The target is endodeoxyribonuclease RusA: MKEQIKQLPEFNTVKITYTVFFGSKRKIDISNVCSIVDKYFCDALVELGKLPDDNYDYIQEVNYRYGGIDKDNPRVEITLE

The starting antibody Fv, numbered sequentially along each chain: VH: QVQLVQSGAEVKKPGSSVKVSCKASGGSIFSIYNSWVRQAPGQGLEWMGWINDFSGKRNYAQKFQGRVIITADESSNTAYMELNSLKSEDTAVYYCAKHFLVLYLGGENYLDIIIGIWGQGTMVTVSS VL: DIVLTQTPLSLPVSLGDQASISCRSSQSVLDSNGNSGFHWYLQKPGQSPKLLIYKVSIRASGVPDRFSGSGSGTDFTLKISRVEAEDLGVYFCSQTTDSYIVTFGAGTKLELK

Folding the sequences together gives this model.
């Protein structure tokens, strides 16, 4: 994850959306997955200097979404707008 | 949601310059890259360049290098595209557009930069 | 520079037809896994372009599931399972390089017979 974050530009403000694609039809709580990813991602953004801080001055909207089932490529997509 | 509203149509003479504005609402013009794309009448889409005004980084298509200047102003939440030394072949609709970025965790490990939201376009007509 | 070649340039259809539009890139931009910044846009008559599909196969928000994208390497396809009147317009493929240069295909006009 951190190597990908190093490639990001610097932001002033950002809206973040986490979209989860599951590898199976077993039902898992989206909020449990997304909250964990959100914590580590935002910490890494600040640590690597891509965002000044992770409070509401800089991250003003966070969304968690179900992306569907993708057996070949289970993943979390992180969209920055 | 984020909306991009551009300045009105302009008629210009050859050799002059034009500066098109693009005001964002519902989000910051500064948050991600902004691109400018033009479309001559009856033609396809032609990318001109982008800016990340927070970092000051710019990248212009080679065709427009030396003639285009892309800027942004945080206080007015507005991006600008200035095209100098206008010719009749610069007659086109000029679009501003806002990128979004996608990272992929658990799958493929690369960054994707995508034009997502487009302004309504600004017609610039260059005629003598 | 990347050149994107769309075929066909004009695609006459009847409503309810299946439609298929191809785009070929002059070179693969991303890694050997076939991952590229490859996208599709639709420009309806009198409107701005709008993102339809990004990263080859992911539908943008609000895009119906009759649209699907596929492909890898240098060859990419957009399919519409049942064409509706609102689908008419010009479809552009697009690719973003690893140096963030954006390229568009010439467009495919989807129009009624």
């Amino acid at each position: 994850m951190k190597e990908q974050i190093k490639q990001l530009p610097e932001f002033n403000t950002v809206k973040i959306t986490y979209t989860v694609f599951f590898g199976s039809k077993r039902k898992i709580d989206i909020s449990n997955v997304c909250s964990i990813v959100d914590k580590y991602f935002c910490d890494a953004l600040v640590e690597l200097g891509k965002l000044p801080d992770d409070n509401y001055d800089y991250i003003q909207e966070v969304n968690y979404r179900y992306g569907g089932i993708d057996k070949d490529n289970p993943r979390v997509e992180i969209t920055l707008e | 949601q984020v909306q991009l509203v551009q300045s009105g149509a302009e008629v210009k003479k050859p050799g002059s310059s034009v500066k098109v504005s693009c005001k964002a609402s519902g989000g910051s013009i500064f948050s991600i890259y902004n691109s400018w794309v033009r479309q001559a009448p009856g033609q396809g889409l032609e990318w001109m360049g982008w800016i990340n005004d927070f970092s000051g980084k710019r990248n212009y298509a080679q065709k427009f290098q030396g003639r285009v200047i892309i800027t942004a102003d945080e206080s007015s939440n507005t991006a600008y595209m200035e095209l100098n030394s206008l010719k009749s072949e610069d007659t086109a609709v000029y679009y501003c557009a806002k990128h979004f970025l996608v990272l992929y965790l658990g799958g493929e490990n690369y960054l994707d930069i995508i034009i997502g939201i487009w302004g309504q376009g600004t017609m610039v007509t260059v005629s003598s | 520079d990347i050149v994107l070649t769309q075929t066909p340039l004009s695609l006459p259809v009847s409503l309810g037809d299946q439609a298929s539009i191809s785009c070929r890139s002059s070179q693969s931009v991303l890694d050997s896994n076939g991952n590229s910044g490859f996208h599709w846009y639709l420009q309806k008559p009198g409107q701005s372009p709008k993102l339809l599909i990004y990263k080859v196969s992911i539908r943008a928000s609000g895009v119906p599931d009759r649209f699907s994208g596929s492909g890898s390497g240098t060859d990419f396809t957009l399919k519409i399972s049942r064409v509706e009147a609102e689908d008419l317009g010009v479809y552009f493929c697009s690719q973003t390089t690893d140096s963030y240069i954006v390229t568009f295909g010439a467009g495919t006009k989807l129009e009624l017979k």

All structures and outcomes here are computed, so every statement about binding is a prediction from a modeled interface rather than a measurement.

## Step 1: Heavy position 109

Heavy N109, in CDR-H3, rests against target Q4 and hydrogen-bonds to it. What does N109->I do?

Result: Predicted affinity falls, and the change is dropped. Isoleucine only grazes Q4 and the pose shifts, with heavy I32 leaving target L80 and E81 for P9. A branched, nonpolar side chain probably makes a poor neighbor for the glutamine's amide.

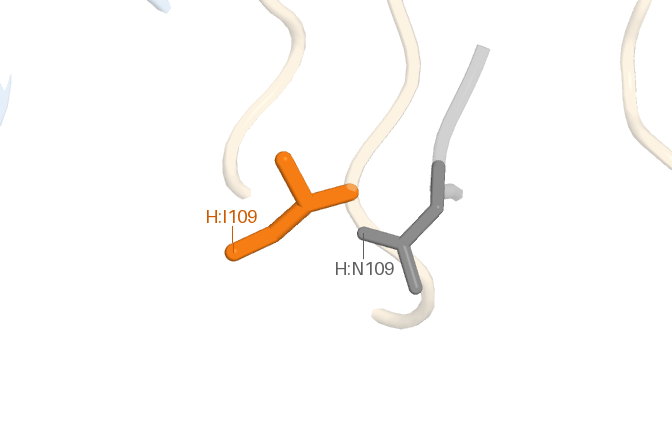
Heavy N109->I, with the old binder laid onto the new pose and no target residue near enough to draw; close-ups show old side chains gray, new ones orange and target residues blue. Each close-up shows one of several predicted models, with close polar atoms joined by dashes; the discussion ignores those that don't recur across predictions.

## Step 2: Heavy positions 54, 107 and 109

Heavy F54, in CDR-H2, lies against the target loop at E10, F11 and N12. In CDR-H3, G107 skims target N73 to R75, and N109 bonds to Q4. How does heavy F54->Y/G107->S/N109->Q fare?

Result: The ranking holds about level, so the parent sequence stays. Y54 keeps the old contacts, and S107 just brushes N73. Q109 touches Q4 without a hydrogen bond, hinting that polarity matters more here than the bond itself, although the three changes could mask one another.

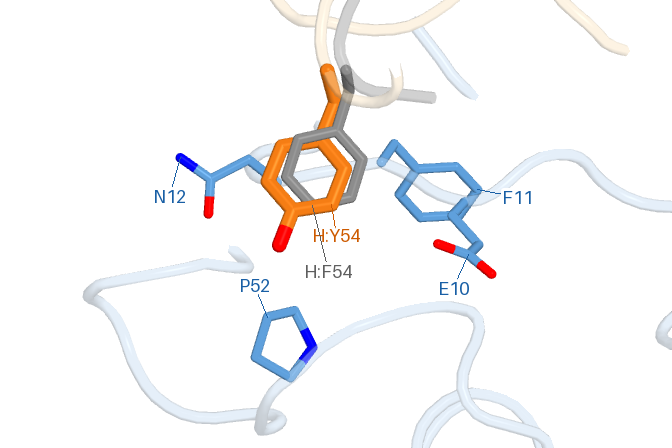
Heavy F54->Y with target E10, F11, N12 and P52.

## Step 3: Heavy position 28

Heavy S28, in CDR-H1, makes glancing contact with target T13. Does S28->T matter?

Result: Predicted affinity is essentially unchanged, and serine stays. Threonine meets T13 just as lightly, so its extra methyl group apparently finds little to do.

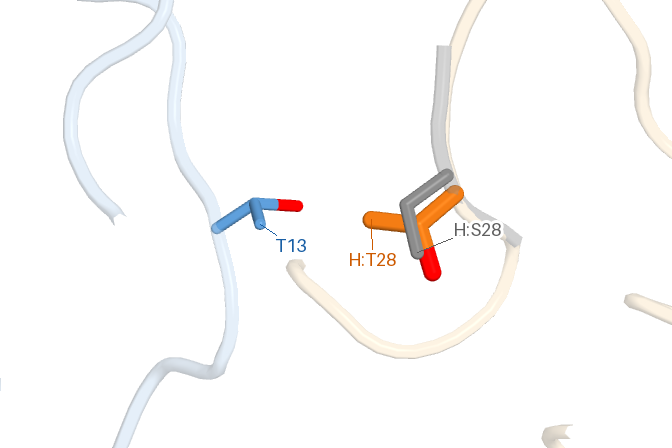
Heavy S28->T with target T13.

## Step 4: Heavy position 32

Heavy I32, in CDR-H1, nestles against target F11, L80 and E81. What follows from I32->N?

Result: The design ranks far lower and is set aside. The model no longer places the antibody reliably, so new contacts cannot be read. F11 and L80 offer a hydrophobic surface, where an amide would likely give up its water for little in return.

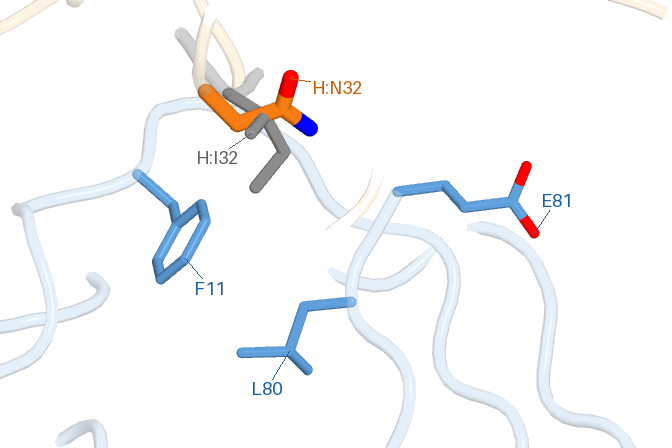
Heavy I32->N with target F11, L80 and E81.

## Step 5: Heavy position 54

The ring of heavy F54 spans target E10, F11 and N12. What happens with F54->K?

Result: Predicted affinity rises, and this becomes the parent sequence. Lysine lies against E10, while heavy S31 gains a hydrogen bond to the backbone of target T13 and heavy L103 loses target L8. This largely polar loop may prefer a polar side chain to a phenyl ring. Attraction to E10 could help, but the contacts do not establish a salt bridge.

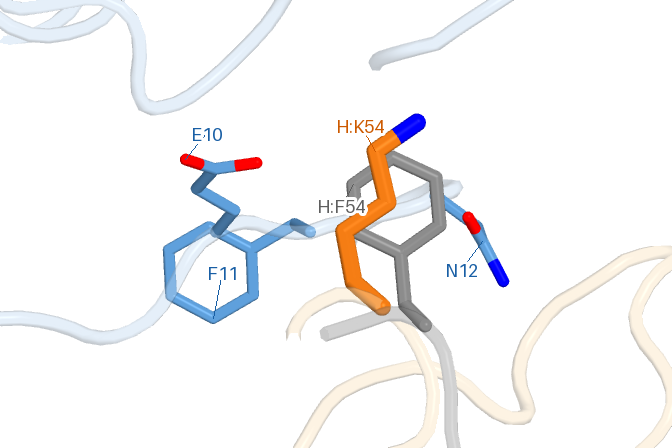
Heavy F54->K with target E10, F11 and N12.

## Step 6: Heavy position 109

In the new parent sequence, heavy N109 touches target Q4 without a hydrogen bond. How does N109->I behave in this setting?

Result: Predicted affinity falls sharply, and asparagine stays. No trustworthy binding arrangement emerges. With no hydrogen bond to lose, the likelier explanation is that isoleucine's shape or nonpolar character unsettles this part of CDR-H3.

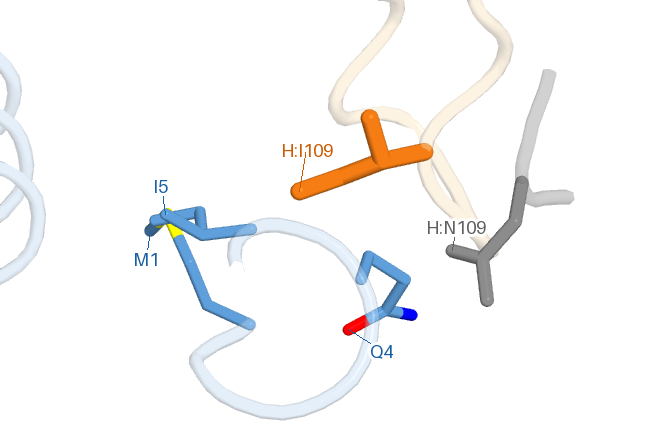
Heavy N109->I with target M1, Q4 and I5.

## Step 7: Heavy positions 33 and 101, light position 102

Heavy Y33, in CDR-H1, leans on target P9. Heavy L101, in CDR-H3, contacts target P9, F11 and L80 and pairs its backbone with that of L80. Light V102, in CDR-L3, has no lasting target contact. What comes of heavy Y33->L/heavy L101->F/light V102->A?

Result: The design ranks higher, and all three changes enter the parent sequence. F101 lies against L8 and P9 and keeps the backbone bond, while L33 and light A102 stay clear of the target. Heavy N52 gains a hydrogen bond to the backbone of target E10, and heavy L103 reaches target I5. The larger ring may fill the hydrophobic patch better, but no single change can be credited.

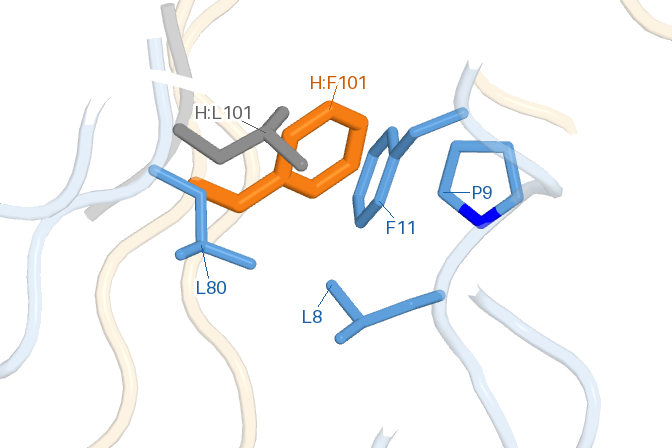
Heavy L101->F with target L8, P9, F11 and L80.

## Step 8: Heavy position 101

Heavy F101 sits against target L8 and P9, with its backbone bonded to L80. What does the added hydroxyl of F101->Y do?

Result: A large fall in predicted affinity keeps phenylalanine in place. Tyrosine retains those contacts and adds side-chain contact with F11 and L80, but heavy I32 loses target F11 and light Y54 loses its hydrogen bond to target E77. The hydroxyl probably crowds a nonpolar site that offers it no partner. Touching more residues need not mean fitting better.

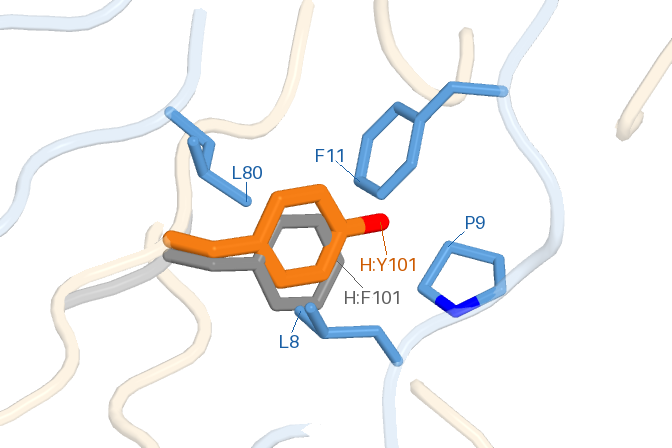
Heavy F101->Y with target L8, P9, F11 and L80.

## Step 9: Heavy position 104

Heavy Y104, in CDR-H3, lies along target E77 and makes a backbone hydrogen bond to Q4. Does Y104->H move the ranking?

Result: It hardly moves, and tyrosine stays. Histidine still meets E77, and heavy N109 takes over the backbone bond to Q4. Either ring seems able to cover the glutamate.

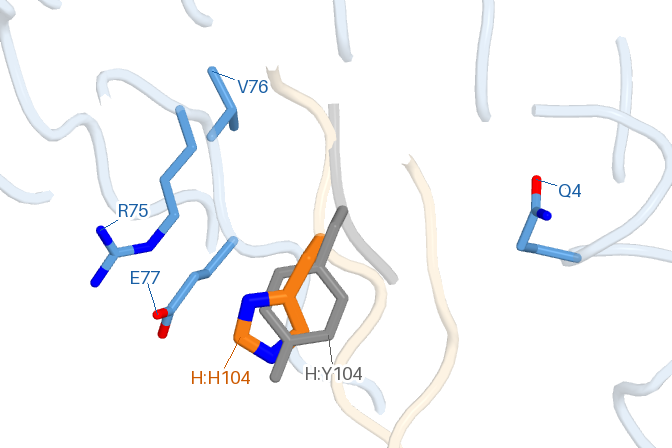
Heavy Y104->H with target Q4, R75, V76 and E77.

## Step 10: Heavy position 110

Heavy Y110, in CDR-H3, only brushes target Q4. What is the effect of Y110->F?

Result: Predicted affinity stays about where it was, and the change is not kept. Phenylalanine brushes Q4 in the same way, suggesting that the hydroxyl contributes little.

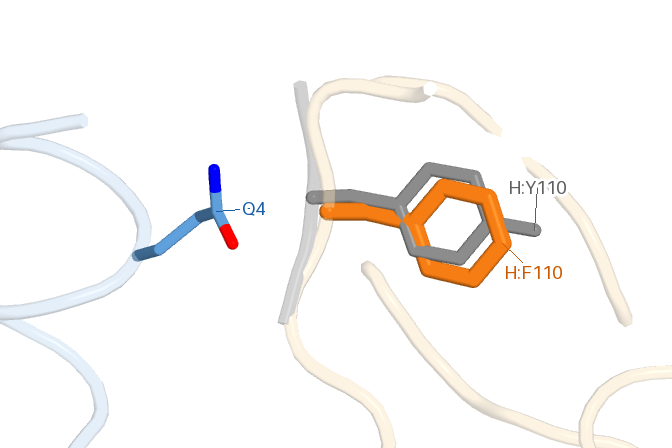
Heavy Y110->F with target Q4.

## Step 11: Heavy positions 28, 30 and 106

In CDR-H1, heavy S28 and F30 lightly touch target T13 and N12, respectively. In CDR-H3, G106 skims target P74 and R75. How does heavy S28->G/F30->W/G106->K compare?

Result: It ranks lower, and the parent sequence stands. G28 loses touch with the target, while W30 and K106 make only marginal contact. The contacts do not explain the fall, though lysine may restrict the loop or repel R75.

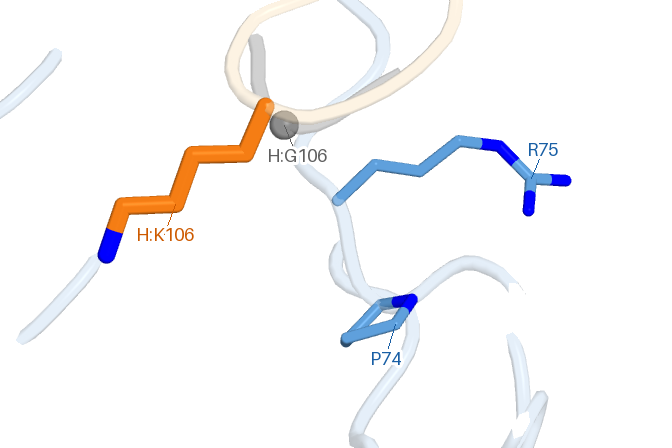
Heavy G106->K with target P74 and R75.

## Step 12: Heavy positions 31, 55 and 107

Heavy S31, in CDR-H1, grazes target F11, T13 and E81. Heavy S55, in CDR-H2, grazes target E10, and heavy G107 passes target N73 and P74. What does heavy S31->R/S55->D/G107->R bring?

Result: There is no clear difference in predicted affinity, and none is carried forward. R31 stretches across T13, V14, K15 and E81, D55 puts a negative charge near E10, and R107 remains peripheral. New contact and repulsion may cancel, or each may matter little.

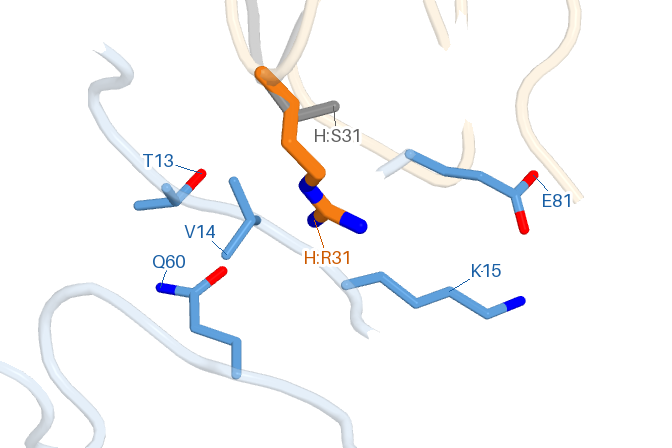
Heavy S31->R with target T13, V14, K15, Q60 and E81.

## Step 13: Heavy positions 103 and 105, light position 54

In CDR-H3, heavy L103 sits among target M1, Q4, I5, L8, F41 and L80, and heavy L105 meets target M1 and V37. Their backbones bond to target I78 and V76, respectively. Light Y54, a framework residue, hydrogen-bonds to target E77. What about heavy L103->H/heavy L105->I/light Y54->G?

Result: Predicted affinity falls steeply, and all three are discarded. The backbone bonds survive, but H103 loses I5, L8 and L80 while gaining I78, I105 trades V37 for I78, and light G54 leaves E77. A polar ring in a hydrophobic pocket and the missing tyrosine are both plausible causes, which this step cannot separate.

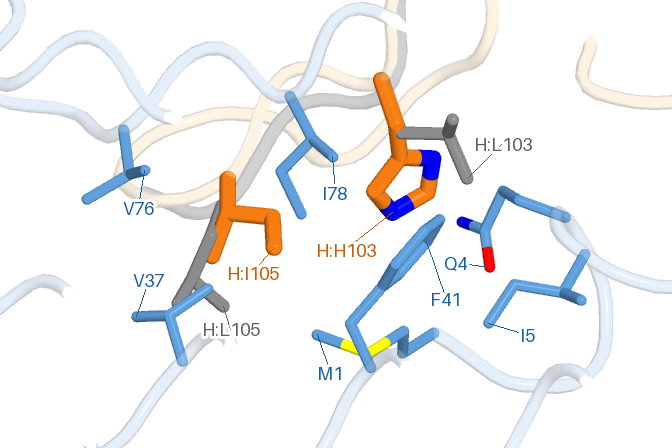
Heavy L103->H/L105->I with target M1, Q4, I5, V37, F41, V76 and I78.

## Step 14: Heavy position 106

Heavy G106 passes close to target P74 and R75. What does G106->N do?

Result: The design ranks lower, so glycine remains. Asparagine hydrogen-bonds to N73 and rests against R75, but heavy L103 loses target I5 and heavy L105 loses target V37. The loop may need glycine's backbone freedom to seat those leucines.

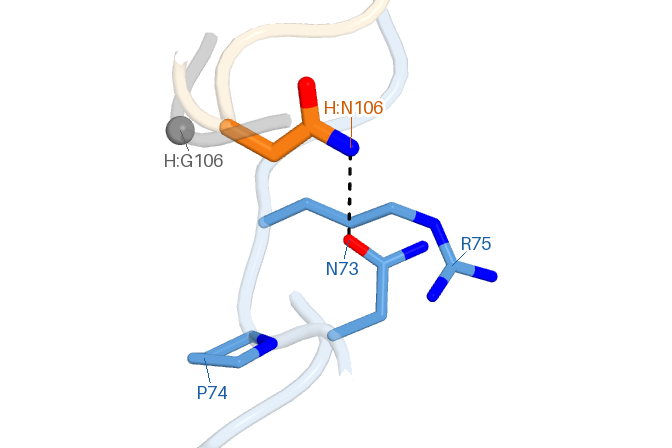
Heavy G106->N with target N73, P74 and R75.

## Step 15: Heavy position 100

Heavy F100, in CDR-H3, rests on target T79. How does F100->L fare?

Result: Up goes the predicted affinity, and leucine joins the parent sequence. It contacts E81 in place of T79, with no other contact gained or lost. The smaller side chain may sit more easily along this target strand, though the contacts alone do not explain the gain.

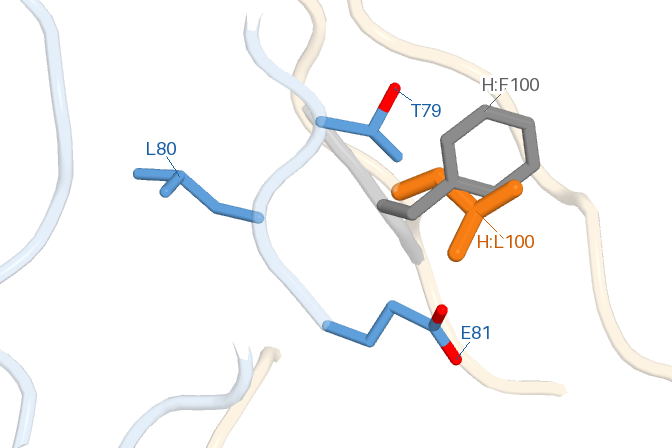
Heavy F100->L with target T79, L80 and E81.

## Step 16: Heavy position 106

Heavy G106 still skims target P74 and R75. What happens with G106->R?

Result: Predicted affinity falls, and the parent sequence is retained. Arginine touches the same residues just as faintly. Repulsion from R75 is possible, but neutral asparagine also ranks lower here, so the loss of glycine's flexibility is the more consistent inference.

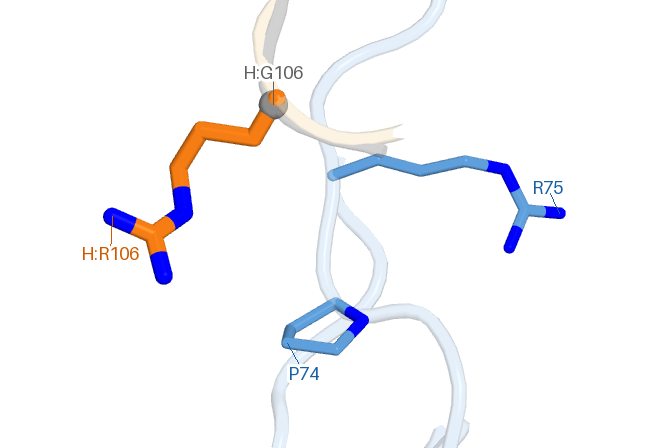
Heavy G106->R with target P74 and R75.

## Step 17: Heavy positions 101, 102 and 107

Heavy F101 contacts target L8 and P9, heavy V102 lies across target E77 and T79, and heavy G107 skims target N73 to R75. Where does heavy F101->Y/V102->I/G107->W rank?

Result: It ranks far lower and is dropped. Y101 adds side-chain contact with L80 and W107 leans on N73 and R75, but I102 only grazes the strand. The pose shifts, and heavy K54 loses target E10, F11 and N12. Tyrosine at 101 is the leading suspect, given step 8, although the other changes may contribute.

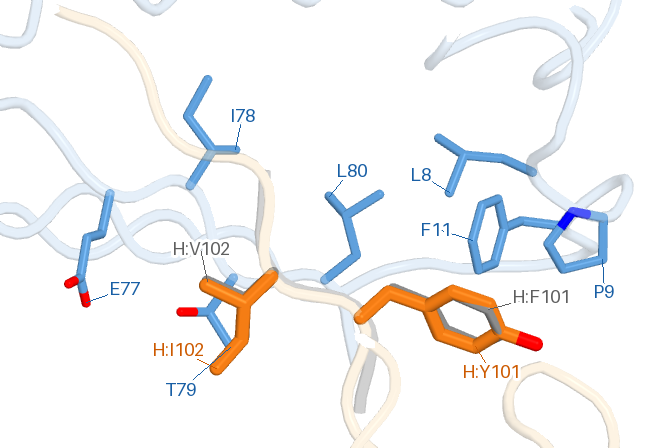
Heavy F101->Y/V102->I with target L8, P9, F11, E77, I78, T79 and L80.

## Step 18: Heavy position 54

Heavy K54 now lies along target E10, F11 and N12 and hydrogen-bonds to N12. What does K54->T do?

Result: The two rank about equally, and lysine stays. Threonine covers the same residues and bonds to the backbone of N12. Polar contact with this loop therefore seems to matter more than positive charge.

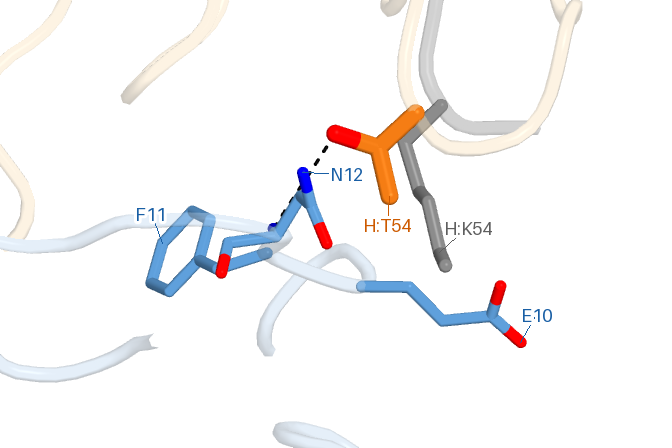
Heavy K54->T with target E10, F11 and N12.

## What RusA wants from a binder

The best design comes from step 15 and carries heavy Y33->L/F54->K/F100->L/L101->F and light V102->A. It ranks far higher than the start, and its interface is modeled with confidence.

Its sequence is: VH: QVQLVQSGAEVKKPGSSVKVSCKASGGSIFSILNSWVRQAPGQGLEWMGWINDKSGKRNYAQKFQGRVIITADESSNTAYMELNSLKSEDTAVYYCAKHLFVLYLGGENYLDIIIGIWGQGTMVTVSS VL: DIVLTQTPLSLPVSLGDQASISCRSSQSVLDSNGNSGFHWYLQKPGQSPKLLIYKVSIRASGVPDRFSGSGSGTDFTLKISRVEAEDLGVYFCSQTTDSYIATFGAGTKLELK

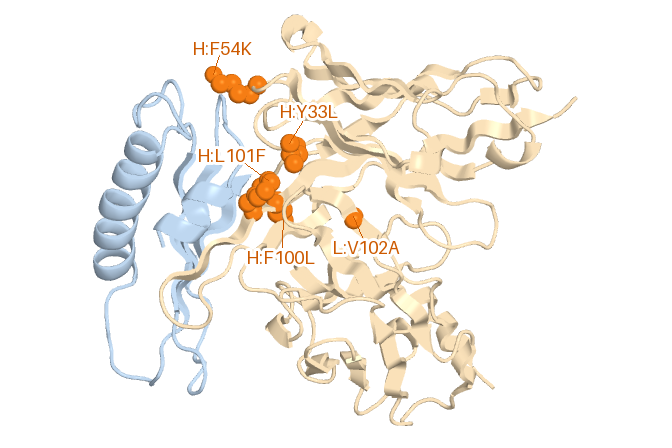
The whole final complex, with the target pale blue, the binder pale orange and side chains that differ from the start as orange spheres.

The predictions favor a CDR-H3 that runs along the target's strand, with the backbones of heavy 101, 103 and 105 bonded to target L80, I78 and V76. Nonpolar side chains accompany that pairing: heavy F101 against target L8 and P9, heavy L103 among target I5, L8 and F41, and heavy L105 against target M1 and V37. Heavy I32 adds hydrophobic contact at target L80, and leucine is preferred to phenylalanine at heavy 100.

Around this core, the models favor polar partners: lysine or threonine at heavy 54 for target E10 to N12, and an amide at heavy 109 near target Q4. Light Y54 bonds to target E77 and light Y100 to the backbone of target Q7, though neither is changed on its own. Heavy 28, 104 and 110 tolerate conservative changes.

The predictions argue against asparagine at heavy 32, tyrosine at heavy 101, isoleucine at heavy 109 and replacing the glycine at heavy 106. They also disfavor altering heavy L103, heavy L105 and light Y54 together. Extra contacts at the rim appear to be worth little when they disturb the hydrophobic core.